# Side-chain swaps in a nanobody against acylphosphatase

The target is acylphosphatase from Planctomycetota.

Target sequence: MERRRVLYAGRVQGVGFRYTAERLAGAYPISGYVKNLADGRVELEAQGMGSDLDAFVDRLGLEMGGKIASATRSDLPVREGESGFEIRY

Starting nanobody, with each chain numbered sequentially as shown: QLQLVESGGGLVQAGGSLRLSCTASGFALRYGWFRQGPGKEREFVASILVLINYKYYADSVKGRFTISRDNAKNTLYLQMNSLKSEDTAVYYCAAKELPRPVRATDPEAYDYWGKGTRVTVSS

Predicted complex (target, then binder):
């Protein structure tokens, strides 16, 4: 069980990124959120088994790669009691 | 069949630098560098999800090694700085074409492997 933050830069807002991330997250046993940032980036936090997190990030990269210029990962402490993956505003 | 050819290995003094290259014959979703030291298991060094420049490093090399890619040459690099004797190993380039629920740090996540290039760090 691990938690990651990924910051996506590029043409990532207003292009269905958050909706796509939420849809893809539903195929994996992961929890977290995706949110637009004021600086134009998208913040994604996801928690689950590392194998599921890697598959999710790979799949999102395949689907949205044409709009993503770069992505930066950092590791976070696991949050207890979190379920589901949601869009935050 | 994706083919991977590593080069750039050699003998280098501790504290020195070396750049490894890996030329790929086609597209891959994610590339990795792994290494195997004397009497040790093959271990993860770094990976890159190439479409979005998403990089990840083993703690032992973070800050000293940099993975990168030249898309025009279809070539993956590992820049190794501040080399230590424990970095002595055969270094392998690896690639996978599709997402799978296997950790990117696990050699089993990768379908294609180069033959390796030897790096020796002397004191």
């Amino acid at each position: 069980m691990e938690r990651r933050r990924v910051l996506y830069a590029g043409r990532v807002q207003g292009v269905g990124f958050r909706y796509t991330a939420e849809r893809l997250a539903g195929a994996y046993p992961i929890s977290g959120y995706v949110k637009n940032l004021a600086d134009g980036r998208v913040e994604l936090e996801a928690q689950g088994m590392g194998s599921d997190l890697d598959a999710f990030v790979d799949r999102l990269g395949l689907e949205m790669g044409g709009k993503i210029a770069s992505a930066t990962r950092s590791d976070l402490p696991v949050r207890e009691g979190e379920s589901g993956f949601e869009i935050r505003y | 069949q994706l083919q991977l050819v590593e080069s750039g290995g050699g003998l280098v003094q501790a504290g020195g630098s070396l750049r490894l290259s890996c030329t790929a014959s086609g597209f891959a979703l994610r590339y990795g560098w792994f290494r195997q030291g004397p009497g040790k298991e093959r271990e993860f060094v770094a990976s890159i999800l190439v479409l979005i420049n998403y990089k990840y490093y083993a703690d032992s090399v973070k800050g000293r090694f940099t993975i990168s890619r030249d898309n025009a040459k279809n070539t993956l690099y590992l820049q190794m700085n501040s080399l230590k004797s424990e970095d002595t190993a055969v270094y392998y380039c690896a690639a996978k074409e599709l997402p799978r629920p296997v950790r990117a740090t696990d050699p089993e996540a990768y379908d294609y492997w180069g033959k390796g290039t030897r790096v020796t760090v002397s004191s």

All structures and binding effects here are computed predictions that only experiments could confirm.

## Y54N

What happens when the binder's Y54 becomes asparagine?

Result: The variant scores far below the starting design, which remains the current lead. Y54 lies against target V6, V57, A71 and R73, whereas the N54 variant cannot be placed reliably on the target. A small polar amide probably cannot cover the surface that the tyrosine ring does.

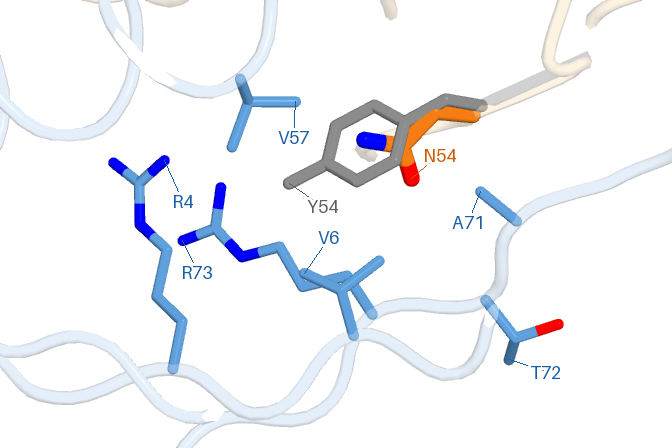
Y54N, overlaid on the earlier pose near target V6, V57, A71 and R73, with the old side chain gray, the new one orange and target residues blue. Only one of the repeated predictions is pictured each time, with dashes for its possible hydrogen bonds; only those that persist from model to model count as bonds in the text.

## L29D

How does aspartate fare in place of the binder's L29?

Result: It scores far below the current lead and is dropped. The leucine rests on target D58 and L62, and the variant has no dependable modelled position. Aspartate would remove a hydrophobic contact and bring a negative charge close to target D58, and either could explain the loss.

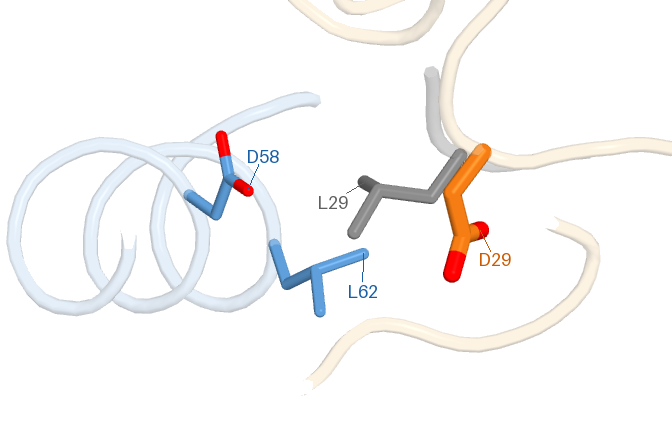
L29D beside target D58 and L62.

## P101R

What does arginine do at the binder's P101?

Result: This variant scores above the current lead and replaces it. Proline only grazes target S51, D52 and A55. Arginine forms a salt bridge with target D52, lies against target Y28 and hydrogen-bonds to the backbone of target A27. Its length and positive charge seem to engage partners that proline cannot.

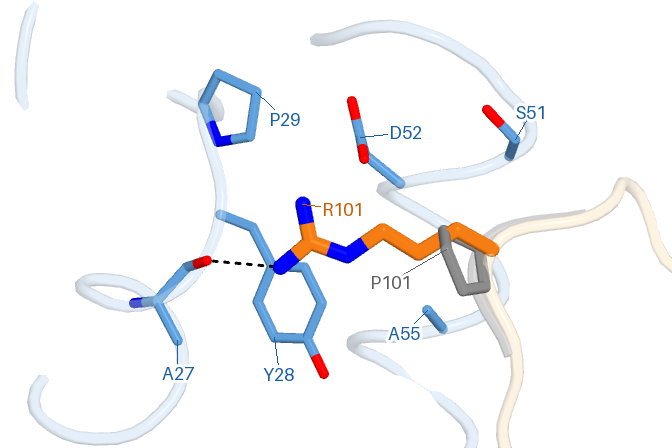
P101R among target A27, Y28, S51, D52 and A55.

## K55I and A104S

What follows from making K55I and A104S together in the binder?

Result: The pair scores above the current lead, so both swaps are carried forward with P101R. Binder position 55 only brushes target A71 before and after. S104 keeps alanine's backbone hydrogen bond to target D54 and adds another through its side chain, while binder N53 loses contact with target S70. The added bond is a plausible source of the gain, but neither swap is tested alone.

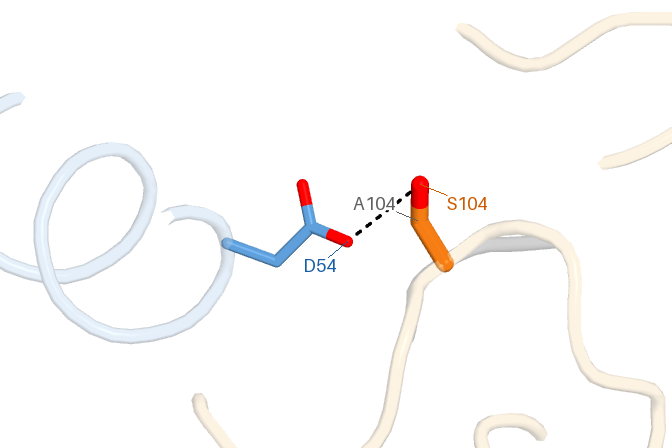
A104S next to target D54.

## N53Y and Y54L

How does the binder respond to N53Y combined with Y54L?

Result: The variant scores about level with the current lead, and neither swap is kept. Binder position 53 stays marginal. L54 holds target A71 and R73 and adds T72, but gives up V6 and V57. Binder Y56 gains a hydrogen bond to target D75, while binder I52 stops packing against target A71. Leucine may partly substitute for the ring, although the accompanying swap obscures its individual effect.

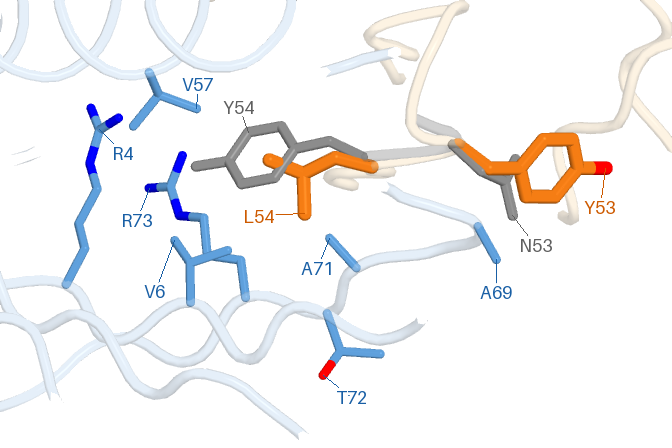
Y54L and N53Y with target V6, V57, A69, A71, T72 and R73.

## L49K and R103T

What if the binder takes both L49K and R103T?

Result: It scores far below the current lead, which stands. In the lead, L49 sits against target V57 and D58, and R103 forms a salt bridge with target E2 while touching G50 and S51. The variant yields no trustworthy arrangement of the complex, so the loss cannot be traced to a particular contact or swap.

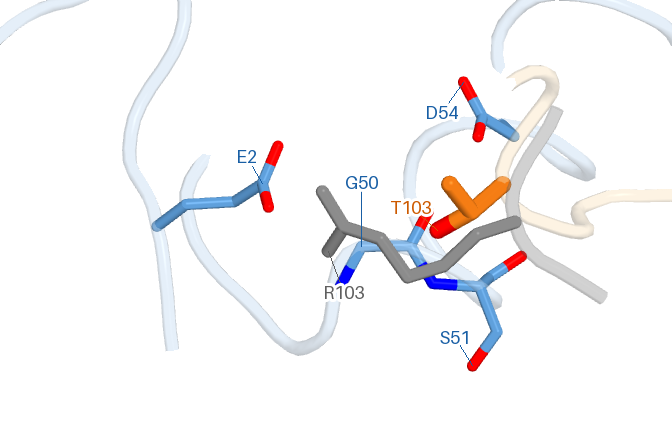
R103T, overlaid on the earlier pose near target E2, G50, S51 and D54.

## L51Y

How does tyrosine compare with the binder's L51?

Result: Tyrosine scores far below the current lead, so leucine stays. L51 nestles against target L62, whereas Y51 only skims target I68. Neighbouring binder I52 also loses contact with target G61. The larger ring probably fits poorly beside this target helix.

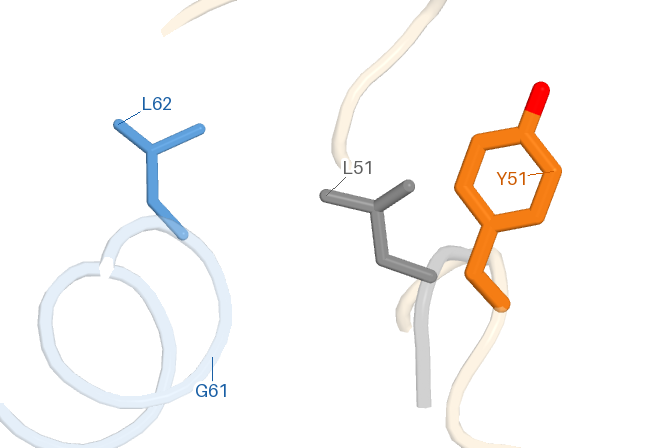
L51Y beside target G61 and L62.

## Y54V and S104Y

What comes of pairing Y54V with S104Y in the binder?

Result: The combination scores far below the current lead and is set aside. It alters both the ring that covers target V6, V57, A71 and R73 and the serine that bonds twice to target D54. No reliable placement emerges. Valine may be too short and tyrosine too bulky, but their effects cannot be separated here.

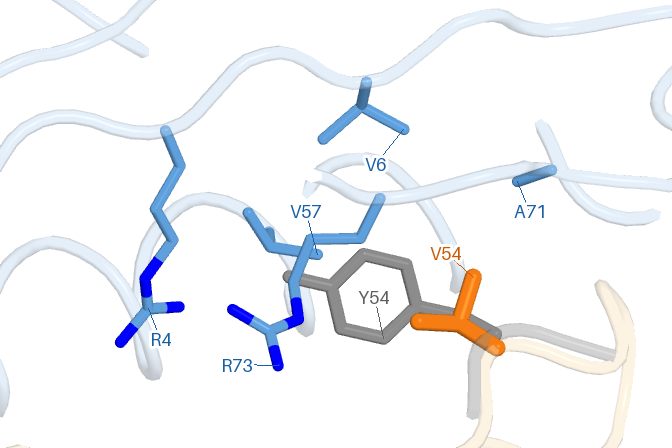
Y54V with target R4, V6, V57, A71 and R73.

## Y54Q and R103N

Where do two amide swaps, Y54Q and R103N, leave the binder?

Result: The variant scores far below the current lead, and both swaps are discarded. Its position on the target is too uncertain to read new contacts. Glutamine lacks the ring that meets target V6, V57, A71 and R73, and asparagine lacks the charge that pairs with target E2. Either or both could matter.

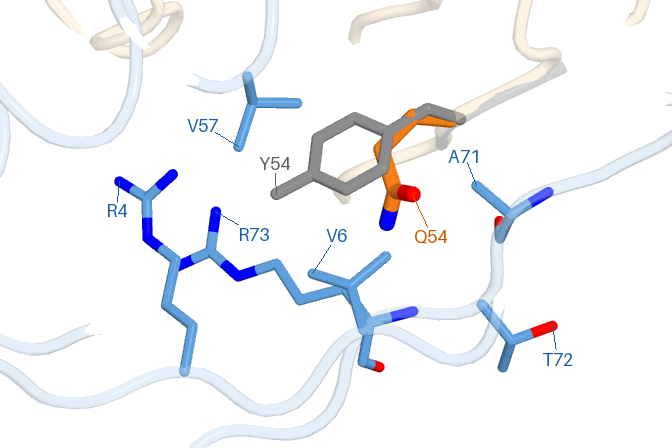
Y54Q, overlaid on the earlier pose near target V6, V57, A71 and R73.

## L49G and S104L

What is the effect of L49G alongside S104L in the binder?

Result: Together they score far below the current lead and are not kept. The modelled complex is unreliable, leaving only chemical inference. Glycine has no side chain to offer target V57 and D58, while leucine replaces the hydroxyl that bonds to target D54 with hydrophobic bulk. Each swap's share of the loss is unknown.

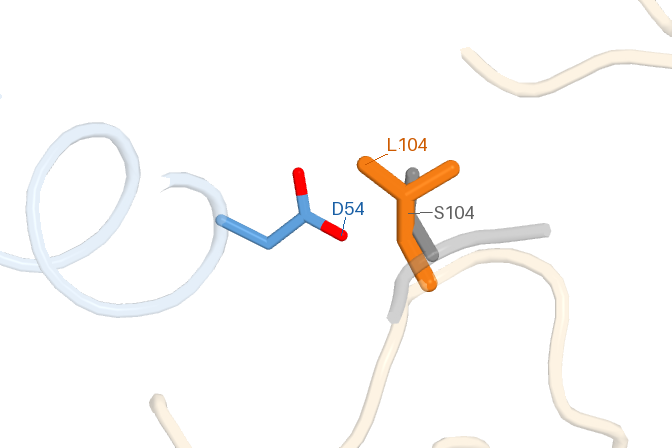
S104L next to target D54.

## L51F and V102I

How do the larger hydrophobic side chains of L51F and V102I affect the binder?

Result: This variant scores far below the current lead, which is retained. F51 loses leucine's contact with target L62 and only brushes G65, I68 and A69. Binder I52 no longer packs against target G61 or A71. Binder position 102 remains in faint contact with target S51 and D54. The resemblance to L51Y suggests trouble with the ring, though V102I may contribute.

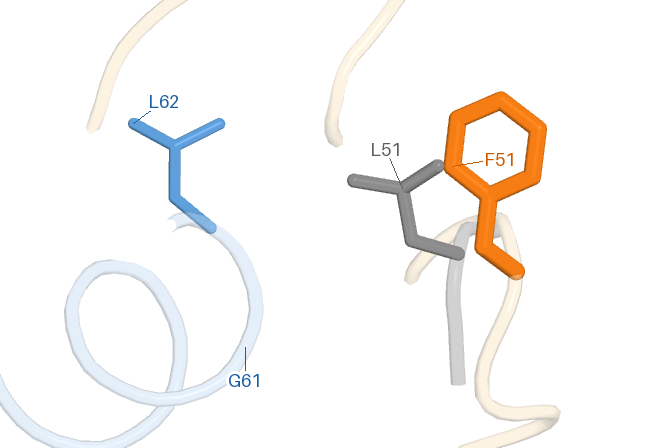
L51F beside target G61 and L62.

## A28S and R101P

What happens when the binder gains A28S and returns to proline through R101P?

Result: The variant scores below the current lead, so A28 and R101 stay. Binder position 28 has no consistent target contact in either form. Proline gives up arginine's interactions with target A27, Y28 and D52 for glancing contact with S51, D52 and A55. Since P101R helps on its own, its reversal probably explains the decline.

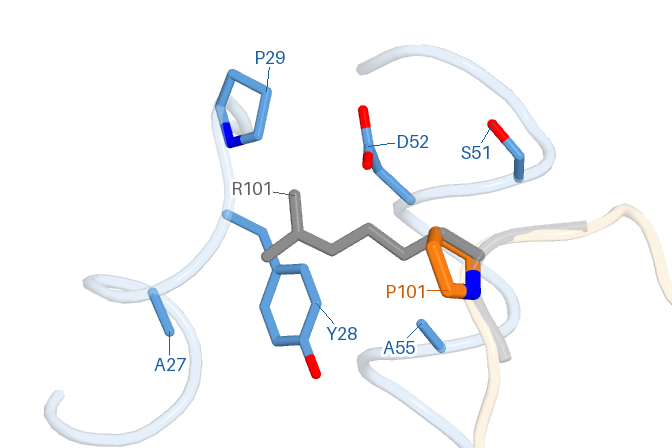
R101P among target A27, Y28, S51, D52 and A55.

## S104R

How does arginine fare at the binder's S104?

Result: It scores far below the current lead and is dropped. R104 keeps the backbone hydrogen bond to target D54 and trades serine's side-chain bond for packing and a salt bridge there. However, it also approaches the positive target residues R4 and R73, and binder I52 loses its packing against target A71. Repulsion and bulk may outweigh the new salt bridge.

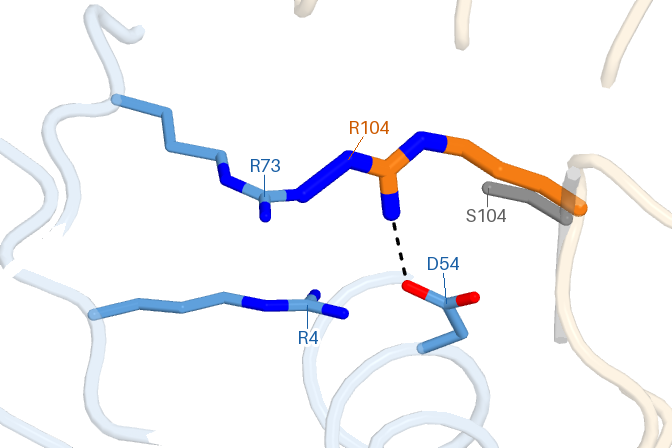
S104R with target R4, D54 and R73.

## L49N

What does asparagine do in place of the binder's L49?

Result: The swap scores above the current lead and is carried forward with K55I, P101R and A104S. Leucine's packing against target V57 and D58 gives way to a hydrogen bond with D58, and binder N53 regains contact with target S70. A compact, neutral hydrogen-bond donor appears to suit this acidic spot better than leucine does.

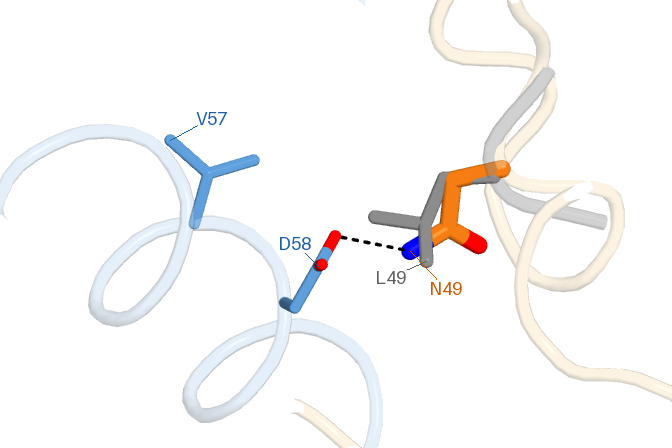
L49N beside target V57 and D58.

## I52T

What if the binder's I52 becomes threonine?

Result: The variant scores far below the current lead, and isoleucine stays. T52 preserves the contacts with target G61 and I68 and the hydrogen bond between its backbone and that of target A71, but no longer packs against A71. Binder N53 exchanges its contact with target S70 for a hydrogen bond to the backbone of target A69. The smaller, more polar threonine probably fills this hydrophobic site less well.

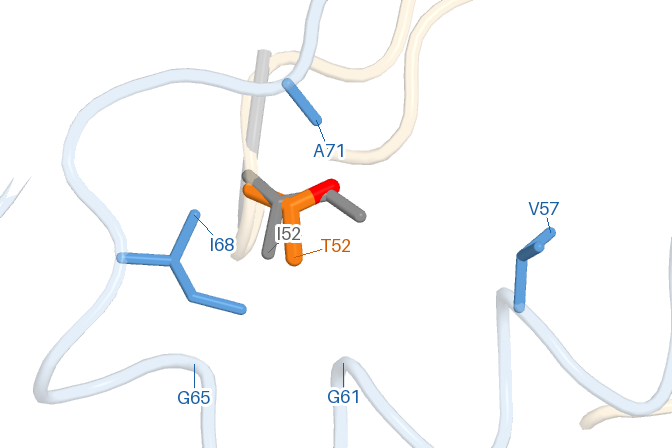
I52T among target V57, G61, G65, I68 and A71.

## V102G

How does the binder respond to glycine at V102?

Result: It scores far below the current lead, so valine is kept. Both residues make only slight contact with target S51 and D54, which does not explain the drop. Next door, however, binder R101 loses its hydrogen bond to target A27 and its contact with target Y28. Glycine may loosen the loop that positions the arginine.

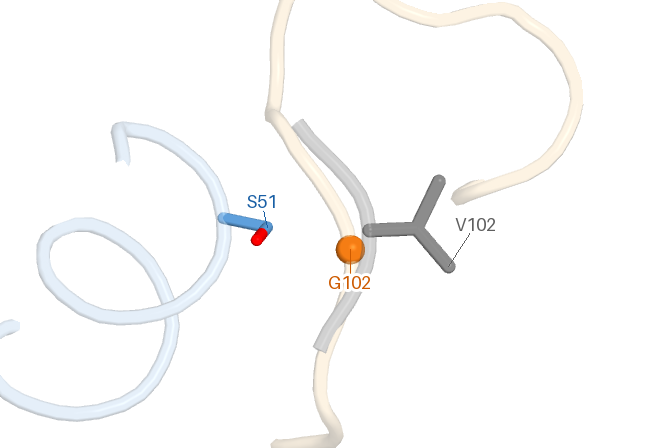
V102G near target S51.

## R103T and S104Y

What follows from combining R103T and S104Y in the binder?

Result: The pair scores far below the current lead and is not adopted. T103 hydrogen-bonds to target D54 but loses arginine's salt bridge with target E2 and its contacts with G50 and S51. Y104 keeps the backbone bond to target D54, leans on that residue and hydrogen-bonds to target R73, but lacks serine's second bond to D54. Binder Y54 also loses a hydrogen bond to target R4. The new contacts apparently cannot replace the old, though neither swap can be singled out.

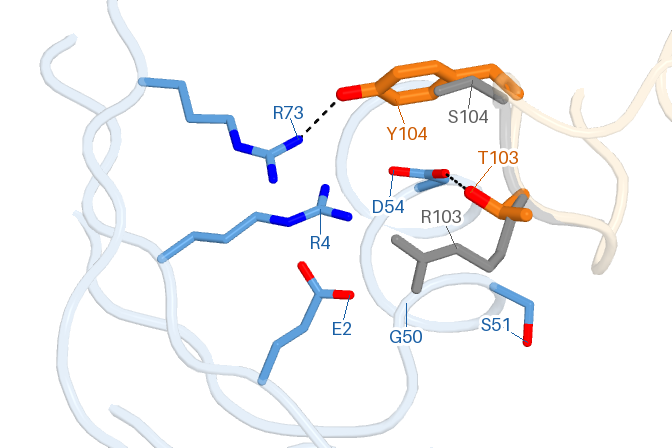
R103T and S104Y with target E2, R4, G50, S51, D54 and R73.

## K55I, P101R, A104S and L49N together

The best design overall carries these four swaps and scores far above the starting nanobody, with a confidently predicted interface.

Its sequence: QLQLVESGGGLVQAGGSLRLSCTASGFALRYGWFRQGPGKEREFVASINVLINYIYYADSVKGRFTISRDNAKNTLYLQMNSLKSEDTAVYYCAAKELPRRVRSTDPEAYDYWGKGTRVTVSS

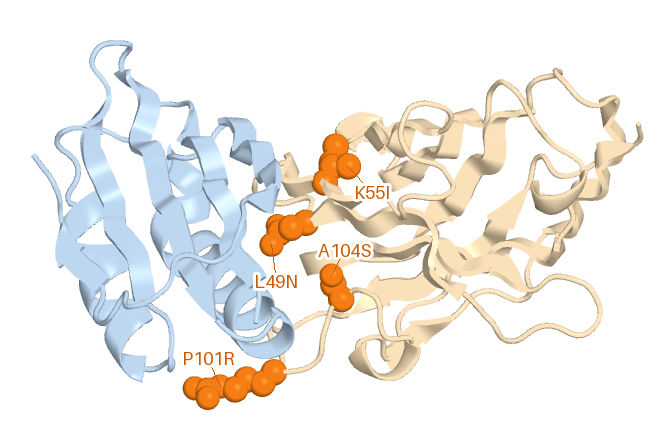
The whole final complex, with the target pale blue, the binder pale orange and side chains that differ from the start as orange spheres.

## What does this target want from a binder?

The predictions favor closely fitting hydrophobic side chains against the target's helix and neighbouring strands. Binder L29 and L51 meet target L62, binder I52 meets target G61, I68 and A71, and binder Y54 covers target V6, V57, A71 and R73. Leucine at binder position 54 is tolerated, at least alongside N53Y.

For the target's acidic residues, the predictions favor positive charges and hydrogen-bond donors. Binder R101 pairs with target D52, and binder R103 with target E2. Small neutral donors suit binder positions 49 and 104, with asparagine facing target D58 and serine facing target D54, although serine's gain comes together with K55I. Binder R30, K96 and P99 also contact target D58 but are never varied.

The predictions argue against acid at binder position 29, aromatic rings at 51, small polar residues at 52 or 54, glycine at 102 and bulk at 104. Replacing R103, or putting lysine or glycine at binder position 49, also scores poorly, though only paired swaps test these. A new salt bridge or hydrogen bond appears to improve predicted binding when the side chain also fits its neighbours in size and charge.